Client: Which surface does this 78-residue minibinder cover? Its target is the reductase component of p-hydroxyphenylacetate 3-hydroxylase from Burkholderiaceae.

Target: MMLFEEASVNATFDASHFRHALGRFATGVTIVTTTTPDGTPIGLTANSFNSVSLSPPLVLWSINKRSRSLEVFETSGRFAINVLCADQMPLAARFASPVPDRFEGVQWRSGRGGMPLFDGCVAWFECNLTFKYEGGDHFIFVGEVVDLHHCDRVPLLYAAGAYGVPTPHPDLAIG

Starting binder: SEEETEMIRAYFEFLMREANRIYEELKAQVPPGDEEGQEEVREAFFSMLKQIAQNVRAYAEAVARGEGKPVEFIPPDL

A model of the two together, with the target as the first chain:
């Protein structure tokens, strides 16, 4: 089933139109992870990651209130942002789907704070959940970054319902 | 069921289409004489194919349990 579409009474657009317009804004792709109290890894694909502040170092992402993972993210009070590289497109798809065990067959390790991290990402942010705000059908989670790493790999992009990779701007390309 | 088979096929086709798109984009960024770069792109592609096989198997299990009911595959949530 497609996501339920619900038009605003006062809007000149519906949810499908809004989603398509939002898709014109290219983003990176992340898998946001946490653990249950007994250490079971939990994760989901998100493209709502953004920076908030340099001092203190804050980032945000949003989670659908209907997500089966919401309670774990709330009670854990911690999460990691795994910023995916190009060859991790299938991993992104896996963590966006209803597969029974997203972590089965997936290589991962615990970070310093105990959150699942995937090898091969372009960046990792390990966060303490600092603020939670209402955002309609989502919560906005703001985290303070307590550890991070990055490397020079080609990032995975998402735009207009498709995955991609960056390419040099035509005016800057050589060849 | 026939409907379930179509859902699994659509998922596979979507993932393969995206993997091929990424493969072609990465390949285009590597000069023909850069053999190491060409090998890295091929390795990335095979890695994606292996993961796709695992995903399709897991997706089929979800469909069999009714979790992947006939709805459009939804890209990452906002």
């Amino acid at each position: 089933m497609m996501l339920f579409e619900e038009a605003s009474v006062n809007a000149t657009f519906d949810a499908s139109h809004f989603r398509h317009a939002l898709g014109r804004f290219a983003t990176g792709v992340t898998i946001v992870t946490t653990t249950t109290p007994d250490g079971t890894p939990i994760g989901l694909t998100a493209n709502s990651f953004n920076s908030v502040s340099l001092s203190p170092p804050l980032v945000l992402w949003s989670i659908n209130k209907r997500s089966r993972s919401l309670e774990v993210f709330e009670t854990s009070g911690r999460f990691a942002i795994n910023v995916l590289c190009a060859d991790q497109m299938p991993l992104a798809a896996r963590f966006a789907s209803p597969v029974p065990d997203r972590f089965e067959g997936v290589q991962w390790r615990s970070g310093r704070g105990g959150m699942p991290l995937f090898d091969g990402c372009v960046a990792w942010f390990e966060c303490n959940l600092t603020f939670k705000y209402e955002g309609g059908d989502h919560f906005i989670f703001v985290g303070e970054v307590v550890d991070l790493h990055h490397c020079d790999r080609v990032p995975l992009l998402y735009a207009a319902g498709a995955y991609g990779v960056p390419t040099p701007h035509p005016d800057l390309a050589i060849g | 069921s026939e409907e379930e088979t179509e859902m699994i096929r659509a998922y596979f086709e979507f993932l393969m289409r995206e993997a091929n798109r990424i493969y072609e984009e990465l390949k285009a960024q590597v000069p023909p004489g850069d053999e190491e770069g060409q090998e890295e792109v091929r390795e990335a592609f095979f890695s994606m194919l292996k993961q796709i096989a695992q995903n399709v198997r897991a997706y089929a299990e979800a469909v069999a349990r009714g979790e992947g009911k006939p709805v459009e595959f939804i890209p990452p949530d906002l």

Consultant: Two binder helices cover a largely nonpolar patch around target A86, M89, P90 and Y163, flanked by charged D87 and R94. The binder's tail reaches toward target T45, Y158 and H138. All structures and outcomes here are model predictions, untested by experiment.

Client: If the starting binder, our first incumbent, acquires Q29→E + P76→F, which way would binding move?

Consultant: Sharply downward, the prediction says. Binder Q29 hydrogen-bonds to the backbone of target P166, and binder P76 rests against target T45, Y158 and Y163. Glutamate lacks glutamine's donor and phenylalanine adds bulk, but no reliable pose emerges to show what matters.

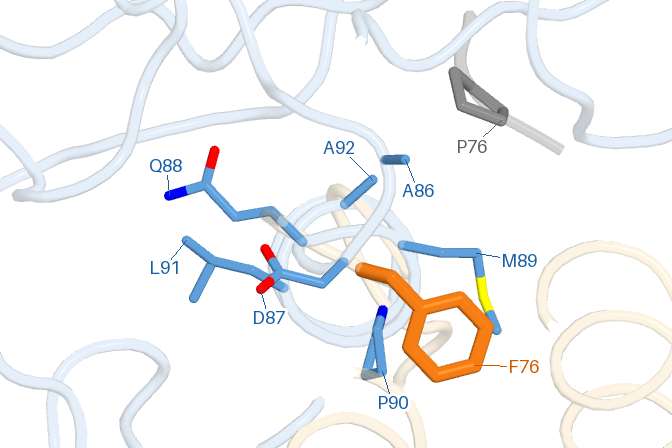
P76→F overlaid on the earlier pose near target M89 and P90, with the old side chain gray, the new orange and target residues blue. Throughout, dashed lines are the polar contacts of just the one model drawn; only those that persist from model to model count as bonds in the text.

Client: Does E72→R + P75→D bind more tightly or more loosely than the incumbent?

Consultant: Far more loosely, as modelled. Binder E72 has no steady partner, while P75 lies against target Y158. Aspartate may suit that aromatic neighbor poorly, though this design cannot be placed with confidence.

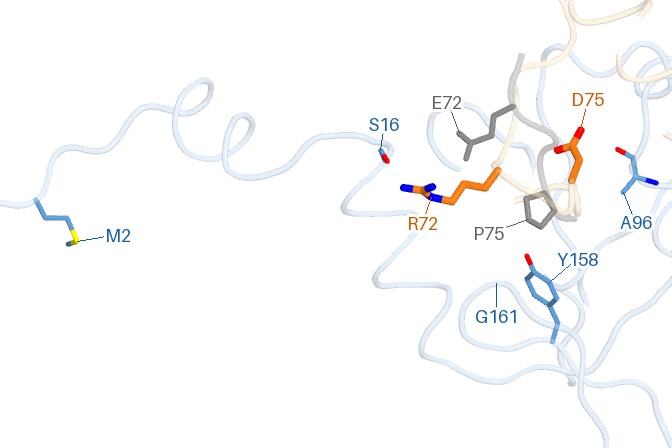
E72→R + P75→D, with target A96, Y158 and G161.

Client: Which direction does affinity move with Y11→L + P76→A?

Consultant: Steeply downward, by prediction. Binder Y11 only grazes target A93, R94 and S97. Alanine at 76 removes the ring lying against target Y158 and Y163 and may loosen the tail, but there is no dependable pose to confirm that.

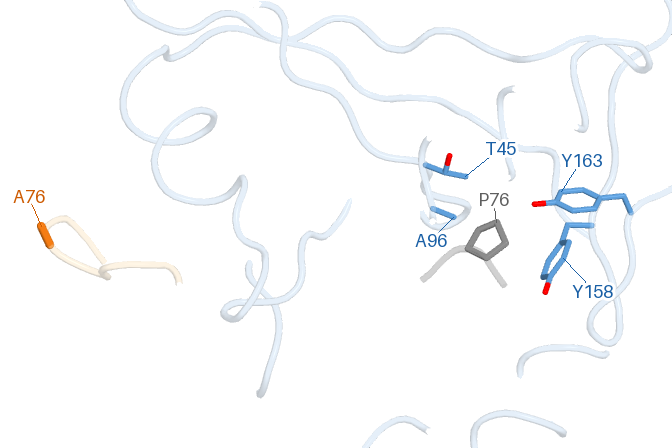
P76→A overlaid on the earlier pose, with target T45, Y158 and Y163.

Client: Is E67→D + P76→L a stronger or weaker binder?

Consultant: Much weaker, as computed. Binder E67 merely brushes target P98, so disturbing the well-packed P76 seems the likelier cause. The new placement is too uncertain to tell.

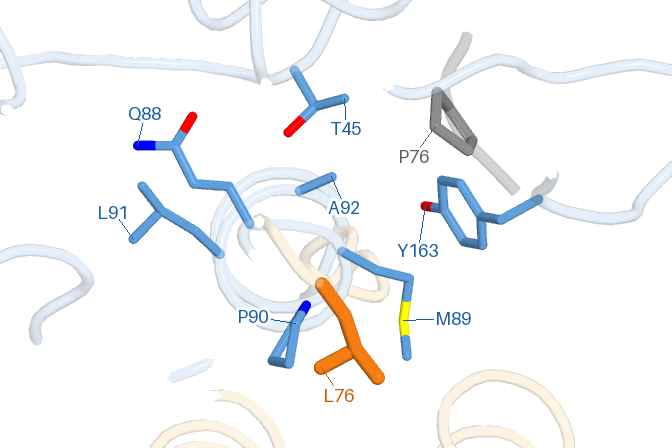
P76→L overlaid on the earlier pose, with target T45, M89 and Y163.

Client: Suppose the incumbent acquires Q54→G + L78→I. Where would binding go?

Consultant: Upward, the model suggests, and this design becomes the incumbent. Binder position 54 still skims target R94, and isoleucine keeps leucine's packing on target L22 and backbone hydrogen bond to H138. Elsewhere, binder M48 gains target M89, binder I74 gains target A96, and binder Q51 bonds to target D87's backbone, while binder F14 leaves target Y163. The benefit may come from this resettling, with neither replacement isolated.

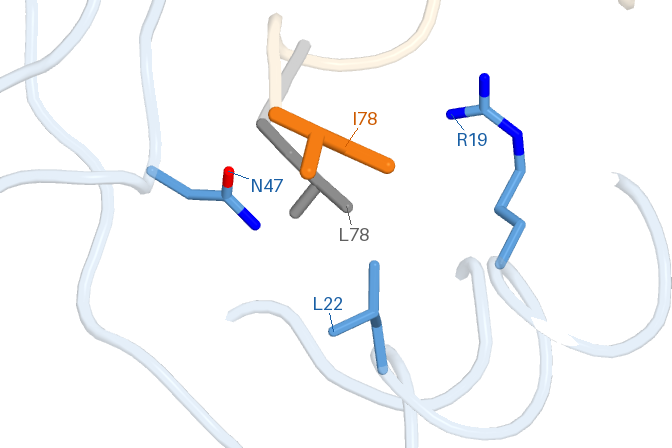
L78→I, with target R19, L22 and N47.

Client: Is binding tighter or looser with G68→A + P75→A?

Consultant: Tighter, by prediction, so both replacements join the incumbent. The contacts do not explain it: binder position 68 still grazes target P98, position 75 still grazes target A96 and Y158, and binder K69 loses its packing on P98. Altered loop flexibility is one possibility.

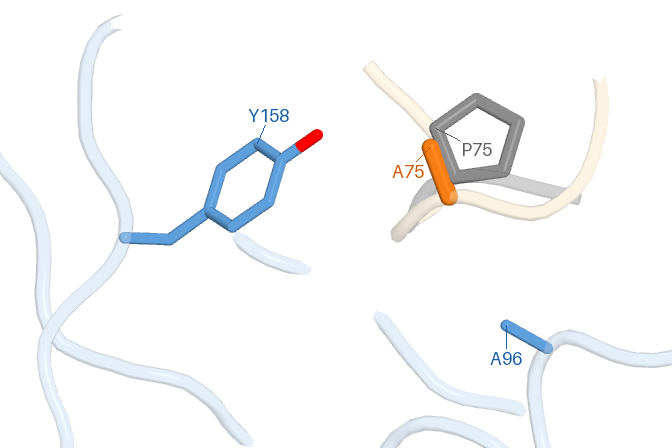
P75→A, with target A96 and Y158.

Client: Where does affinity go with F73→K + I74→P?

Consultant: Its predicted value stays about level, and the incumbent stands. Binder K73 bonds to target G161's backbone, where phenylalanine had no steady partner. At 74, proline keeps target A96, trades S97 and P98 for A93, and adds a backbone bond to Y163. Binder D77 loses its bonds to target T45 and N64, perhaps cancelling the gains.

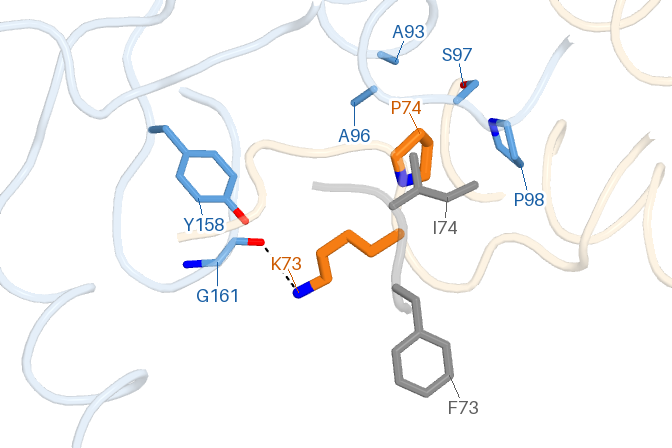
F73→K + I74→P, with target A93, A96, P98 and G161.

Client: Is R21→D + A68→L stronger or weaker than the incumbent?

Consultant: Far weaker in the model, with no trustworthy pose. Binder R21 lightly touches target A162 and Y163, as binder A68 does target P98. Such slight contacts explain little, though aspartate could destabilize its helix by repelling binder E18 and E25.

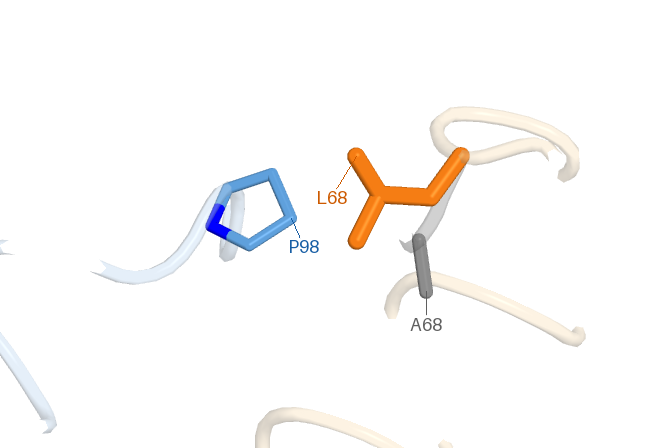
A68→L overlaid on the earlier pose, with target P98.

Client: If the incumbent takes on E25→Q + P76→F, how would binding move?

Consultant: Probably nowhere; the prediction is flat and the incumbent stays. Binder position 25 keeps its packing on target V165 and switches its hydrogen bond from T167 to V165's backbone. Binder F76 retains target T45, N47, Y158 and Y163 and swaps A46 for V29, while binder I74 and D77 lose some contacts. Phenylalanine can therefore fit, so the earlier drop may reflect Q29→E or the different background.

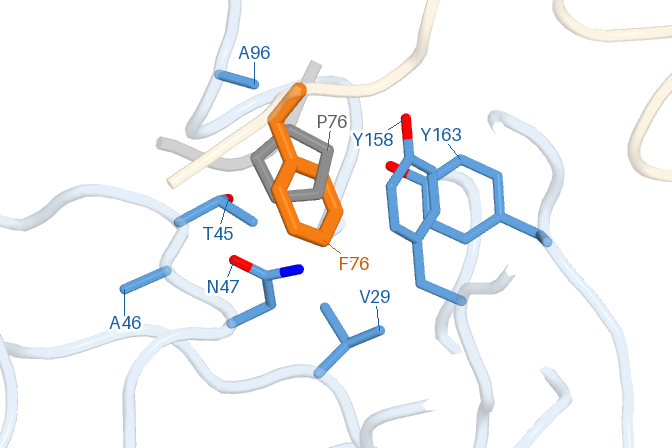
P76→F, with target V29, T45, Y158 and Y163.

Client: Does E18→I + N55→H hold the target more tightly or more loosely?

Consultant: Much more loosely, as computed. Binder I18 still lies against target M89 and Y163, and binder H55 against target P90 and R94. However, the original hydrogen bonds to the Y163 and P90 backbones both vanish, suggesting that packing alone cannot replace them.

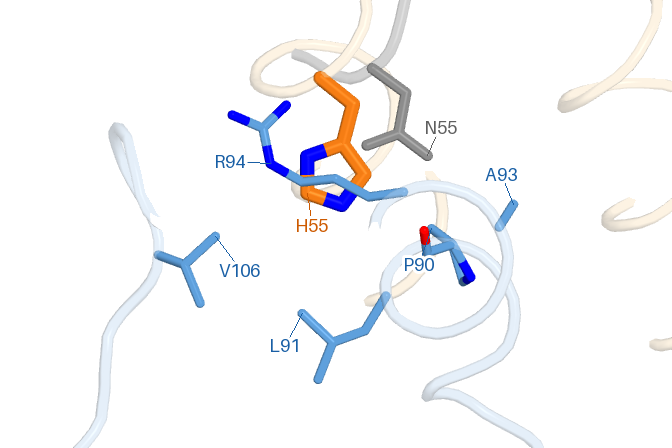
N55→H, with target P90, A93 and R94.

Client: Which way does A75→K + I78→V shift affinity?

Consultant: Hardly at all, by prediction, so neither is kept. Binder K75 brings a like charge near target R19. In the incumbent, I78 packs against target H138 and bonds through its backbone to target N47, whereas the smaller valine only skims them. The contacts leave this tolerance unexplained.

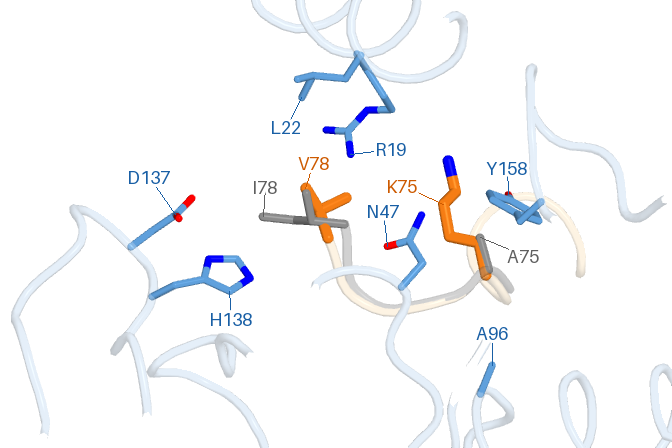
A75→K + I78→V, with target R19, N47 and H138.

Client: Does A44→K + Y59→R make a stronger or weaker binder?

Consultant: Weaker, as modelled. Binder K44 keeps alanine's contact with target D87 and adds a salt bridge, but also approaches positive target R153. Binder R59, like the tyrosine, only brushes target V99. Repulsion may offset the bridge, as may lost contacts, including binder M48's with target M89 and binder Q51's bond to D87.

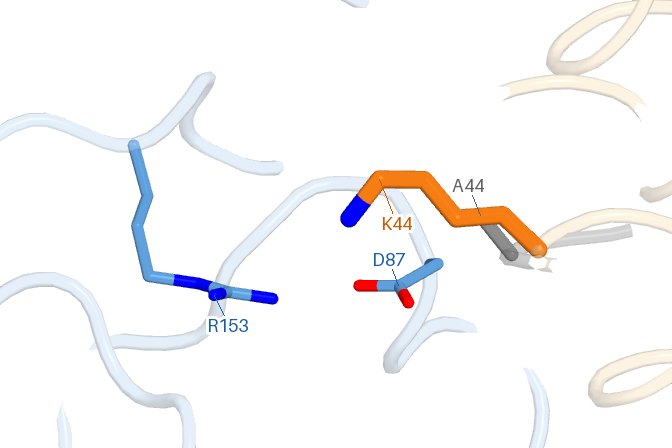
A44→K, with target D87 and R153.

Client: Were the incumbent to acquire L26→F + I74→Y, where would binding head?

Consultant: Far downward, the model indicates. Binder F26 keeps leucine's partners, target A86, V154 and V165. Binder Y74, however, gives up isoleucine's packing on target A96, S97 and P98, and binder D77 loses target N64. That points tentatively to tyrosine fitting poorly.

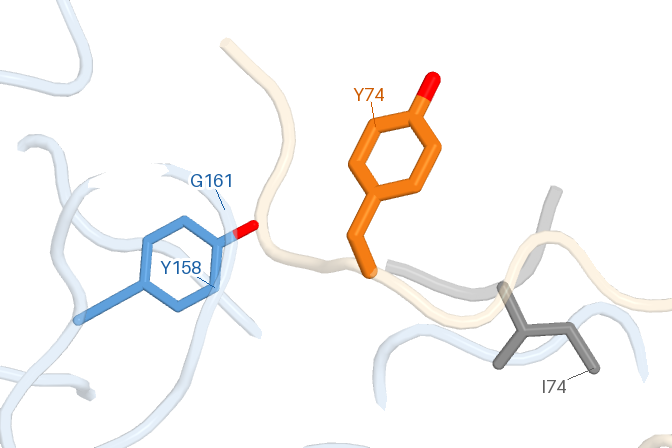
I74→Y, with the old binder overlaid on the new pose near target Y158 and G161.

Client: Would N55→D + I78→Q bind more tightly or more loosely?

Consultant: More loosely, by prediction. Binder D55 forms a salt bridge with target R94 but, lacking asparagine's donor, loses the bond to P90's backbone. Binder Q78 only grazes target N47 and H138, which isoleucine engages. Either loss could outweigh the bridge.

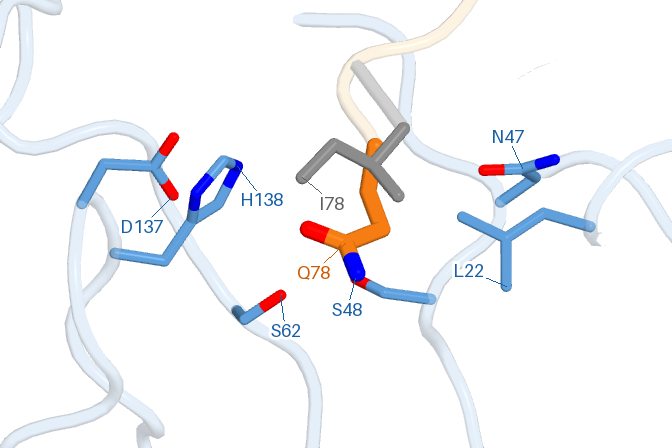
I78→Q, with target L22, N47 and H138.

Client: In which direction does R21→V + Y59→D take affinity?

Consultant: Downward, as computed. Binder V21 loses arginine's faint contact with target A162 and Y163. Binder D59 presses against nonpolar target V99, which tyrosine only brushes. Shielding that charge from water may be costly, and valine is a poor helix former.

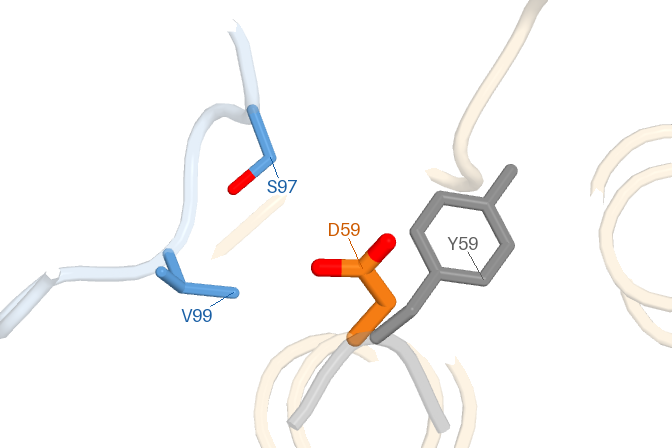
Y59→D, with target S97 and V99.

Client: Is the A19→P + R21→F design stronger or weaker?

Consultant: Much weaker, the prediction says. Binder P19 meets target M89 more closely than alanine does, but binder E18 and M48 both lose it. Binder F21, like arginine, only skims target Y163. Proline lacks the backbone NH a helix needs, so distortion is a plausible cause.

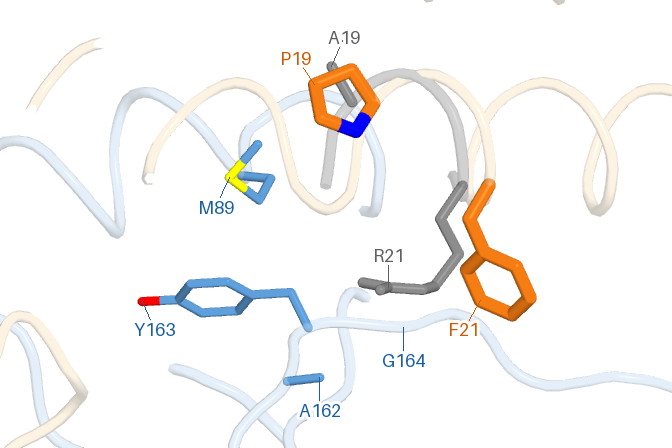
A19→P + R21→F, with target M89, Y163 and G164.

Client: Which design is best overall?

Consultant: The one carrying Q54→G + G68→A + P75→A + L78→I. It is predicted to bind far better than the start, with a confidently modelled interface.

Its sequence: SEEETEMIRAYFEFLMREANRIYEELKAQVPPGDEEGQEEVREAFFSMLKQIAGNVRAYAEAVARGEAKPVEFIAPDI

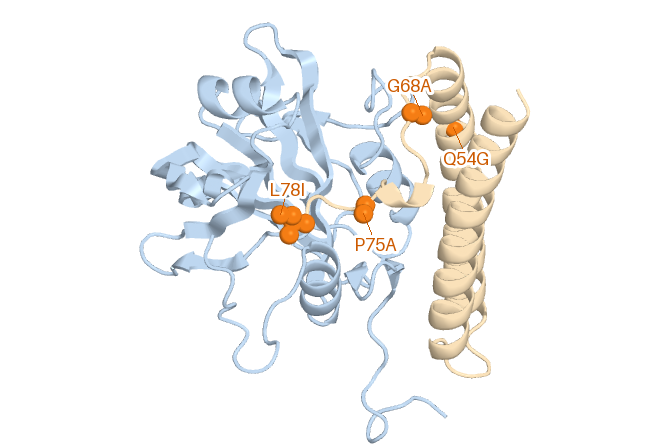
The final complex, with the target pale blue, the binder pale orange and side chains differing from the start as orange spheres.

Client: What does this target want from a binder?

Consultant: The predictions favor nonpolar side chains at binder I22, L26, M48 and I52, covering target A86, M89, P90, V154 and V165. Around them, they favor polar groups that reach the target's backbone: binder E18, Q29, Q51 and N55 bond to target Y163, P166, D87 and P90, respectively.

In the tail, they favor a compact nonpolar residue at 74 against target A96, and a ring at 76, proline or phenylalanine, against target Y158 and Y163. Binder D77 supplies hydrogen bonds to target T45, N64 and H138, and branched isoleucine or valine suits position 78.

Because replacements come in pairs, the cautions are inferences. The predictions disfavor proline within the first helix, tyrosine at 74, charge at 59, and giving up R21 or the amides at 29 and 55. Nor do they reward a salt bridge to target D87 or R94 when existing packing and backbone hydrogen bonds are lost alongside it.